Engineer: The target is a winged helix-turn-helix transcriptional regulator from Archaea, possibly just one domain of it, and the binder is a 69-residue minibinder.

Target sequence: MIIKKVKIFKALSDETRLKILSYLLEHDYCACDFASLTAKDQTTISKHLKVLVEAGLLKYEKHGRNIIYSISDSATTQLLQTFGIGDIKICHENAPSCCACKVDNGKINEKC

Starting binder sequence: SDALTKSVKKARKKPKKFIKKFLDEIEKELKGNDGDPDELEEIKALLEETKKVFEKFYDKVLKALKKKS

Folding the sequences together gives this model.
């Protein structure tokens, strides 16, 4: 459907959002992780995450005071892979391990 | 490493191919019986912007890989 695809392309037209998606294709993350992963402030990150959720690319779940983001479904994962995003591992030279918060049985290993 | 760089170079070709396929689908649908020429031009402008953003994204990934190796 054209309207949904246009909304998706609008969401993909930002370098920071592409970075966020590339991380989420590897595992789920807390909202707090993306500031360090993208070198952007948290307010900017929150706006980008909202755009991605509204486009149907991301979903989130509240776990206590933390919000965990993930790719919406496997169909969305396949779509993002057609753009090549999933073919690369963006392990940043500044990131500790490409992972900051881990989800374990629906719980975050540390406070984010 | 060379393997990761090669993978990124392959990946950067994919957005243009997919965008072209999508544009072809849109042109066919909008030029059929319910198309608005202004809407088509707006979508074309969006897709051109999207191509530029993906190019910048992959350029930065490749740049970062060169710094590491």
């Amino acid at each position: 459907m054209i309207i949904k695809k246009v909304k998706i392309f609008k969401a993909l037209s930002d370098e920071t959002r592409l970075k966020i998606l590339s991380y989420l294709l590897e595992h789920d993350y807390c909202a707090c992780d993306f500031a360090s992963l993208t070198a952007k402030d948290q307010t900017t990150i929150s706006k980008h995450l909202k755009v991605l959720v509204e486009a149907g690319l991301l979903k989130y779940e509240k776990h206590g005071r933390n919000i965990i983001y993930s790719i919406s479904d496997s169909a969305t994962t396949q779509l993002l892979q057609t753009f090549g995003i999933g073919d690369i591992k963006i392990c940043h030279e500044n990131a500790p391990s490409c992972c900051a918060c881990k989800v374990d049985n629906g719980k975050i290993n540390e406070k984010c | 490493s060379d393997a990761l760089t090669k993978s990124v170079k392959k990946a950067r070709k994919k957005p243009k191919k997919f965008i072209k396929k999508f544009l072809d689908e849109i042109e066919k649908e909008l030029k059929g019986n319910d198309g608005d020429p202004d809407e088509l031009e707006e979508i074309k402008a969006l897709l051109e912007e999207t191509k530029k953003v993906f190019e910048k994204f992959y350029d930065k990934v490749l740049k970062a890989l060169k710094k590491k190796s």

Where is the site?

Analyst: Two binder helices lie across the target's N-terminal helices, roughly Ile2 to Lys19, and a later stretch running from Leu79 into the loop beyond Ile88. All structures and binding changes here are computed, with no measurement to confirm them. Each mutant is compared with the reference, the best design so far, which is initially the starting binder.

Engineer: Binder Val53, in the second helix, packs against target Ser13, Asp14 and Glu15. Is Val53Leu predicted to bind better, worse or the same?

Analyst: Far worse, and the mutant has no reliably placed complex. The longer leucine may not fit against this turn in the target, though there are no trustworthy contacts to show it.

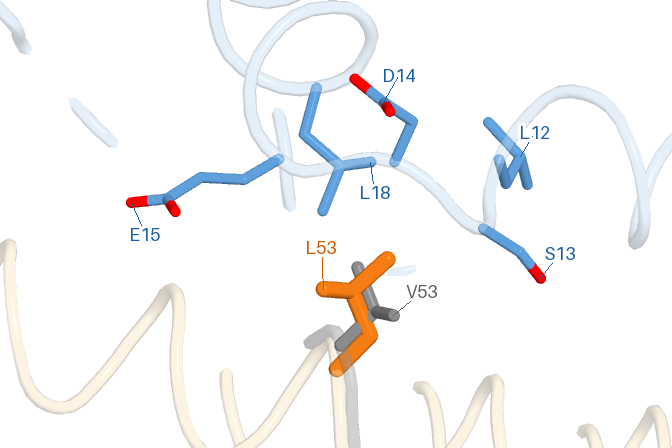
Val53Leu near target Ser13, Asp14 and Glu15, with the old side chain gray, the new one orange and target residues blue. Throughout, dashed lines are the polar contacts of just the one model drawn; a bond that most other predictions lack is treated as absent in the text.

Engineer: Binder Lys68, near the end of that helix, rests against target Glu93. Would Lys68Gly improve on the reference?

Analyst: No, it's a predicted lateral change. Glycine makes no lasting contact, so that peripheral interaction probably contributes little.

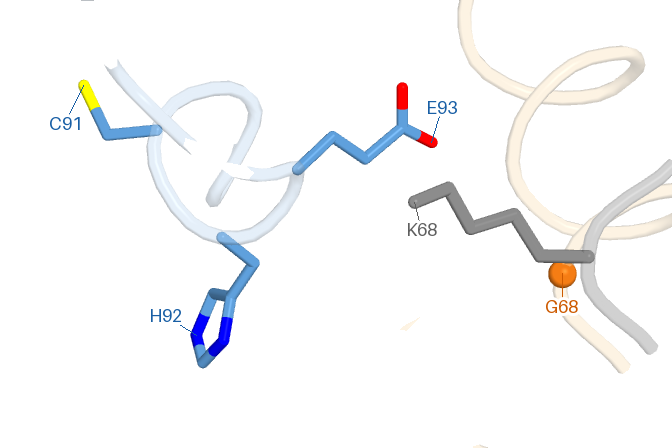
Lys68Gly near target Cys91, His92 and Glu93.

Engineer: In the first helix, binder Ile26 leans on target Ile2. Ile26Phe: good idea or bad idea?

Analyst: Neither, really. Predicted binding holds steady. The ring still meets target Ile2, and binder Phe22 now does too, but binder Glu25 loses its salt bridge to target Lys5. The gain and loss may cancel.

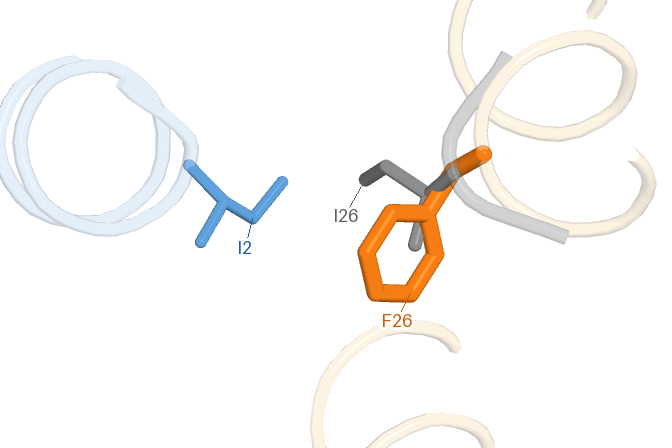
Ile26Phe beside target Ile2.

Engineer: Binder Tyr58, in the second helix, hydrogen-bonds to the backbone of target Phe83, Gly84 and Ile85, and packs against target Ile88. How does binding shift, if at all, with Tyr58His?

Analyst: It shifts downward in the prediction. Histidine keeps the Ile88 contact but loses the backbone bonds, probably because it cannot reach as far as tyrosine's hydroxyl. Binder Thr50 also loses its hydrogen bond to target Ser13.

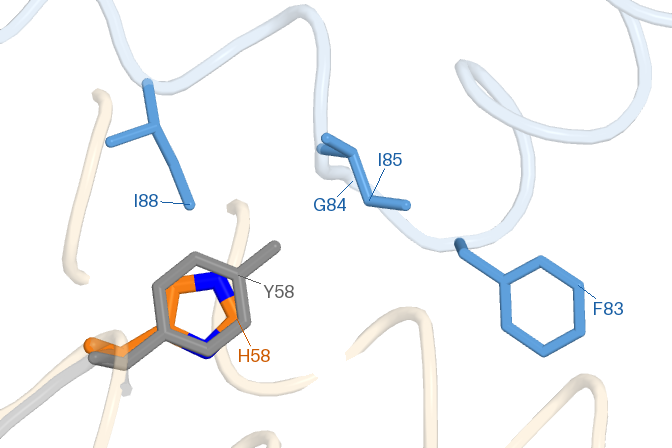
Tyr58His with target Phe83, Gly84, Ile85 and Ile88.

Engineer: Binder Phe18, in the first helix, sits against target Phe9, Leu79 and Phe83. Characterise the effect of Phe18Ala.

Analyst: Favourable: predicted binding improves, and this mutant becomes the reference. Alanine nestles against target Thr82 and Phe83, while binder Lys14 lets go of Thr82. The ring may have been crowding this spot despite its hydrophobic contacts.

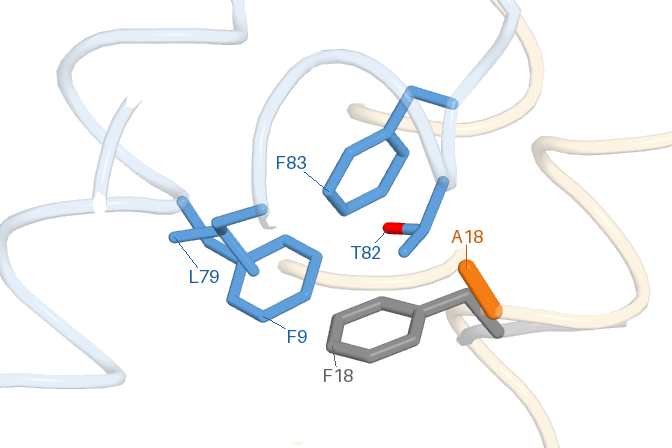
Phe18Ala with target Phe9, Leu79, Thr82 and Phe83.

Engineer: Binder Lys60, in the second helix, lies against target Glu15 and forms a salt bridge with it. Is Lys60Arg better, worse or the same?

Analyst: About the same, as modelled, so the reference stays. Arginine keeps the salt bridge without the packing, and the backbone of binder Phe57 gains a hydrogen bond to Glu15. Either positive side chain seems to suit this acidic partner.

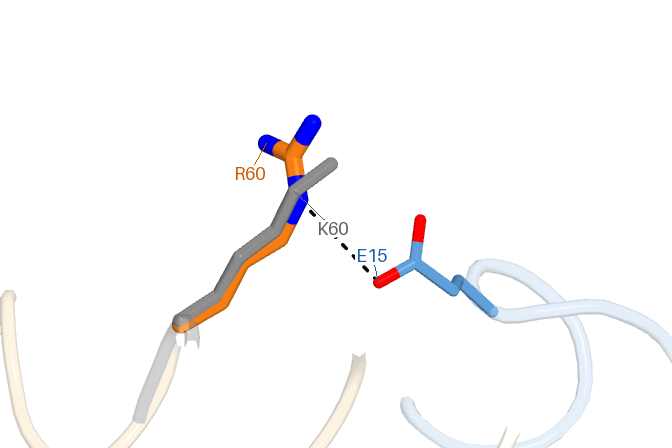
Lys60Arg beside target Glu15.

Engineer: On the same helix, binder Phe54 contacts target Leu12, Leu18, Phe83 and Ile85. Would switching to Phe54Lys be an improvement?

Analyst: No, a large predicted setback, with no dependable binding arrangement. Those target residues form a hydrophobic patch, and burying a charge there in place of an aromatic ring is likely to be costly.

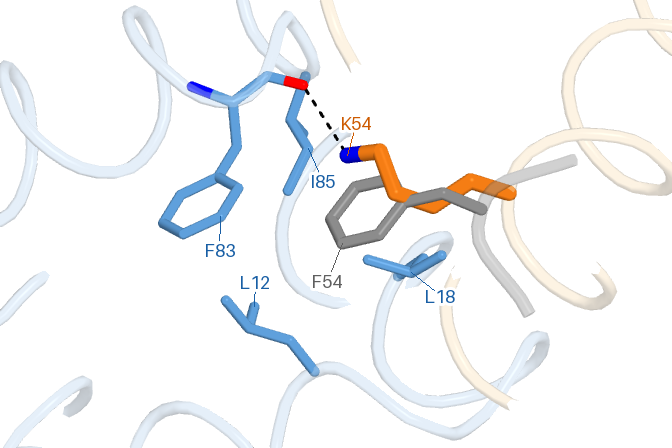
Phe54Lys with target Leu12, Leu18, Phe83 and Ile85.

Engineer: Binder Ala18 now touches target Thr82 and Phe83. Is Ala18Thr a good or bad idea for binding?

Analyst: A good idea: predicted affinity rises, and the Thr18 mutant becomes the reference. Threonine keeps that packing and hydrogen-bonds to both the side chain and backbone of target Thr82. It seems small enough to fit while offering a hydroxyl that alanine and phenylalanine lack.

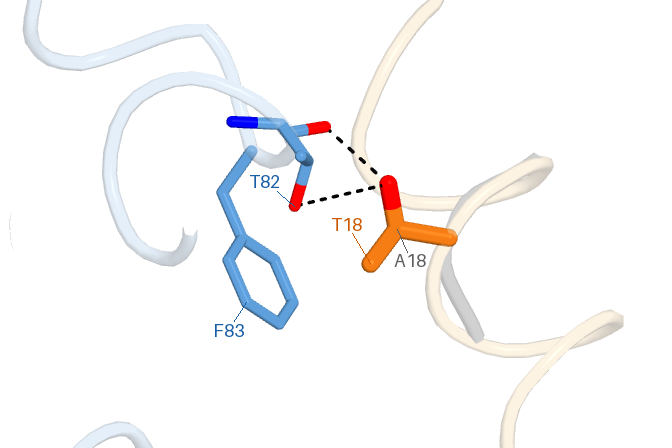
Ala18Thr beside target Thr82 and Phe83.

Engineer: Nearby, binder Pro15 packs against target Phe83. Does Pro15Phe shift binding?

Analyst: Sharply downward, by the prediction. The new ring still touches Phe83, but binder Lys14 leaves that residue and packs against target Asp87. Farther away, binder Ile26 loses target Ile2, and binder Thr50 loses target Phe9. The extra bulk, or the loss of proline's backbone constraint, may change how the helices sit.

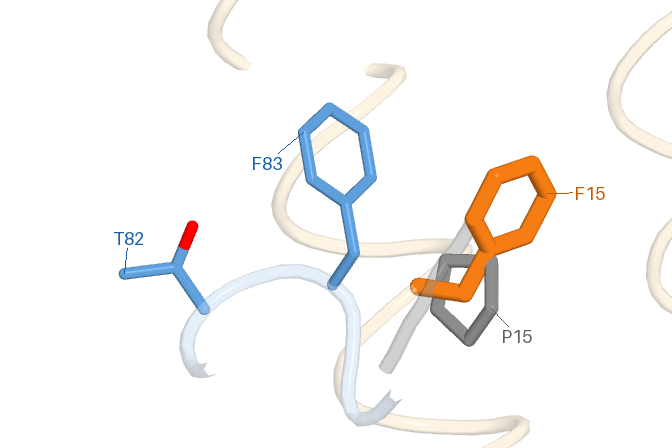
Pro15Phe near target Thr82 and Phe83.

Engineer: Binder Ala64, late in the second helix, has no consistent target contact. What is the effect of Ala64Leu?

Analyst: Neutral: computed binding is essentially unaltered, and the reference stands. Leucine finds no stable partner either, although binder Val61 picks up target Ile90. The position probably lies outside the working interface.

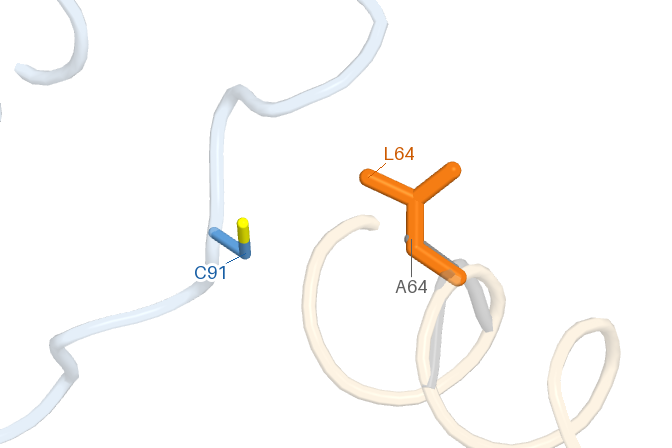
Ala64Leu near target Cys91.

Engineer: Binder Lys60 still packs and pairs with target Glu15. With Thr18 in the binder, is Lys60Arg better, worse or the same?

Analyst: The prediction is about the same. This time arginine retains both the packing and the salt bridge, and binder Phe57 again gains a backbone hydrogen bond to Glu15. The charge seems to matter more than which residue supplies it.

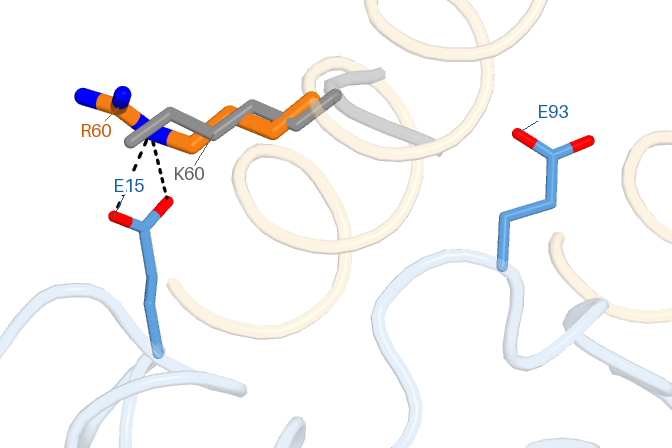
Lys60Arg with target Glu15 and Glu93.

Engineer: Binder Glu29, late in the first helix, rests on target Ile2. Would Glu29Arg improve on the reference?

Analyst: No, it's a major predicted setback. The binder takes up a different pose, in which arginine has no persistent contact. A positive charge may be unwelcome near the target's lysine-rich first helix, but the contacts don't establish that.

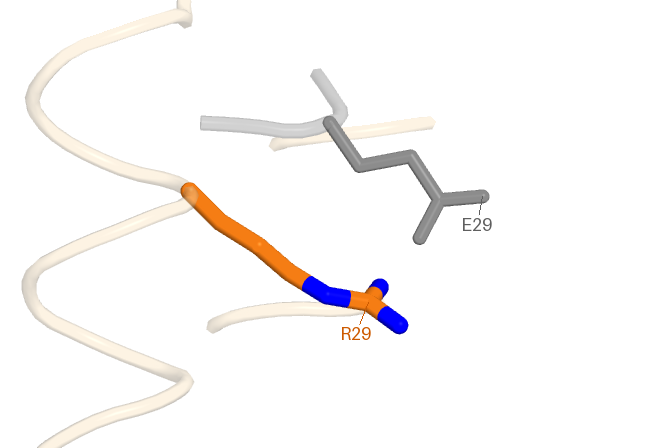
Glu29Arg with the old binder overlaid on the mutant's pose, and no target residue near enough to draw.

Engineer: Binder Glu49, in the second helix, only grazes target Ser13. Glu49Asp: good idea or bad?

Analyst: Neither, since modelled binding hardly moves. Aspartate hydrogen-bonds to Ser13, while binder Thr50 loses its own bond to that serine. It looks like an exchange of partners with no net gain.

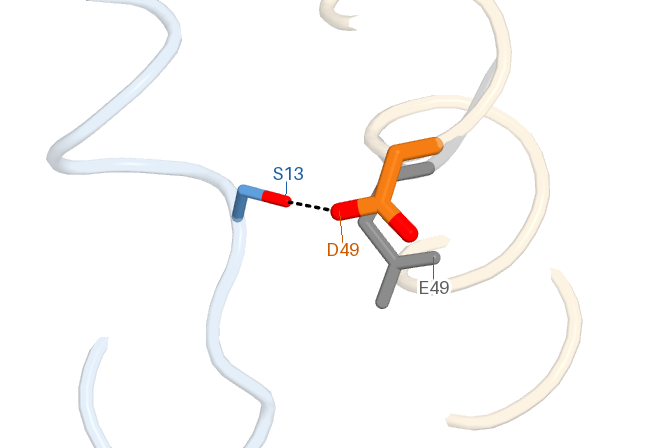
Glu49Asp beside target Ser13.

Engineer: Binder Leu47, within that helix, packs against target Phe9. Which way does binding move, if at all, with Leu47Pro?

Analyst: It is predicted to move far downward. Proline has no sustained target contact, though binder Ile19 gains target Phe83 and binder Ile26 gains target Phe9. Proline lacks the amide hydrogen needed within a helix, so it probably distorts the backbone as well as removing leucine's packing.

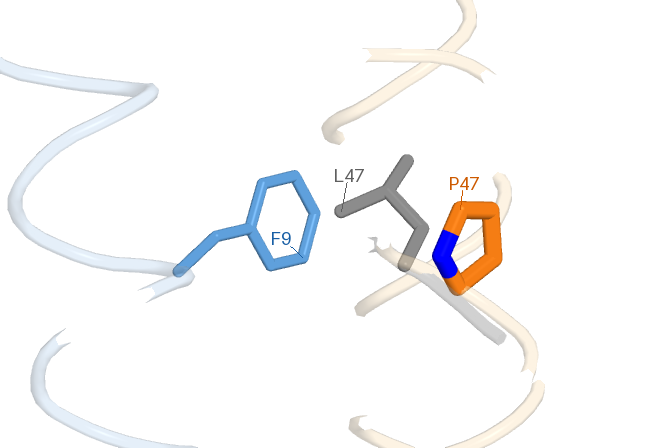
Leu47Pro near target Phe9.

Engineer: Back at binder Glu49, with its faint touch on target Ser13, characterise Glu49Pro.

Analyst: Strongly unfavourable: predicted binding suffers. Proline makes no regular contact, and binder Leu46 and Leu47 lose target Val6 and Phe9, respectively. In the binder's first helix, Ile19, Phe22 and Leu23 gain target Phe83, Ile8 and Phe9, in that order. Since aspartate is tolerated here, a disturbed helix is the likely cause.

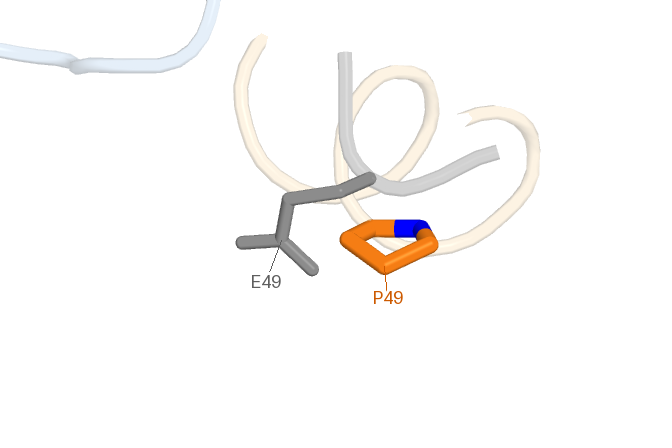
Glu49Pro, with no target residue near enough to draw.

Engineer: Binder Val53 still meets target Ser13, Asp14 and Glu15. How does Val53Leu compare on the Thr18 reference?

Analyst: Again it is predicted to be far worse, and now there are contacts to inspect. Leucine keeps target Ser13 and Asp14 but trades Glu15 for target Leu18, and binder Lys56 also loses Glu15. The longer side chain seems to spoil the fit around that glutamate.

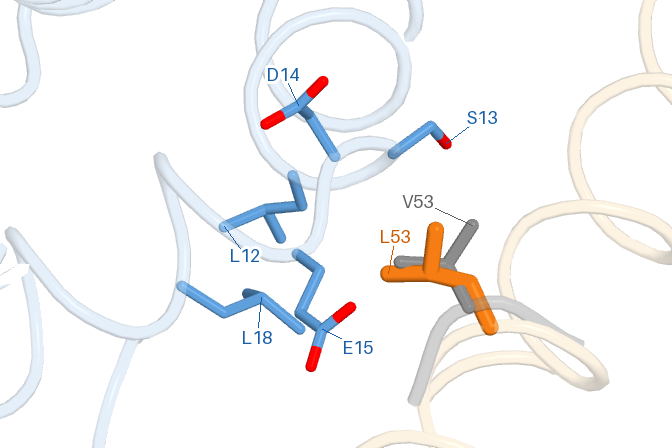
Val53Leu with target Ser13, Asp14, Glu15 and Leu18.

Engineer: Binder Tyr58 hydrogen-bonds to the backbone of target Phe83, Gly84 and Ile85. Would Tyr58Arg be an improvement?

Analyst: No, a large setback in predicted binding. Arginine holds no steady contact. Binder Phe22 gains target Phe83 but loses target Lys5, while binder Lys14 and Ile19 lose target Phe83 and Phe9, respectively. As with histidine, a hydrogen-bonding group alone is not enough. The rigid tyrosine ring probably holds its hydroxyl just where this loop needs it.

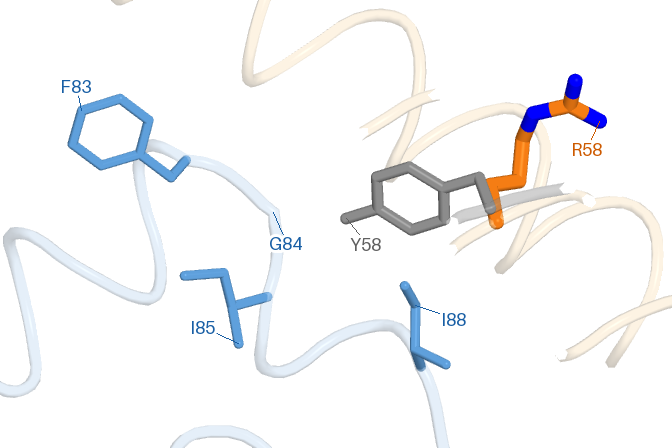
Tyr58Arg with target Phe83, Gly84, Ile85 and Ile88.

Engineer: Which design is best overall?

Analyst: The one carrying only Phe18Thr, reached by way of alanine. It is predicted to bind far better than the starting binder, and its interface is modelled with confidence.

Final binder sequence: SDALTKSVKKARKKPKKTIKKFLDEIEKELKGNDGDPDELEEIKALLEETKKVFEKFYDKVLKALKKKS

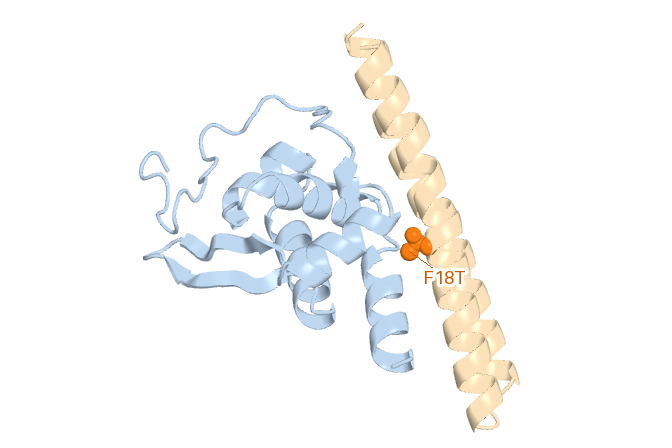
The whole final complex, with the target pale blue, the binder pale orange and the side chain that differs from the start as orange spheres.

Engineer: So what does this target want from a binder?

Analyst: The predictions favour hydrophobic cover for target Phe9, supplied by binder Ile19, Phe22, Leu46 and Leu47, and binder Phe54's ring on the patch of target Leu12, Leu18, Phe83 and Ile85. They also favour precisely placed hydroxyls: binder Tyr58 against the target backbone from Phe83 to Ile85, and a small threonine at binder position 18 against target Thr82. Binder position 53 prefers compact valine to leucine, and position 60 accepts lysine or arginine opposite target Glu15. The binder's Pro15 and Glu29 are worth keeping.

In the binder, the predictions argue against bulky rings at 15 or 18, a positive charge at 29 or 54, histidine or arginine at 58, and proline inside the second helix. Binder positions 26, 64 and 68 tolerate the replacements tried, as does 49 with aspartate, but none of these brings a predicted gain.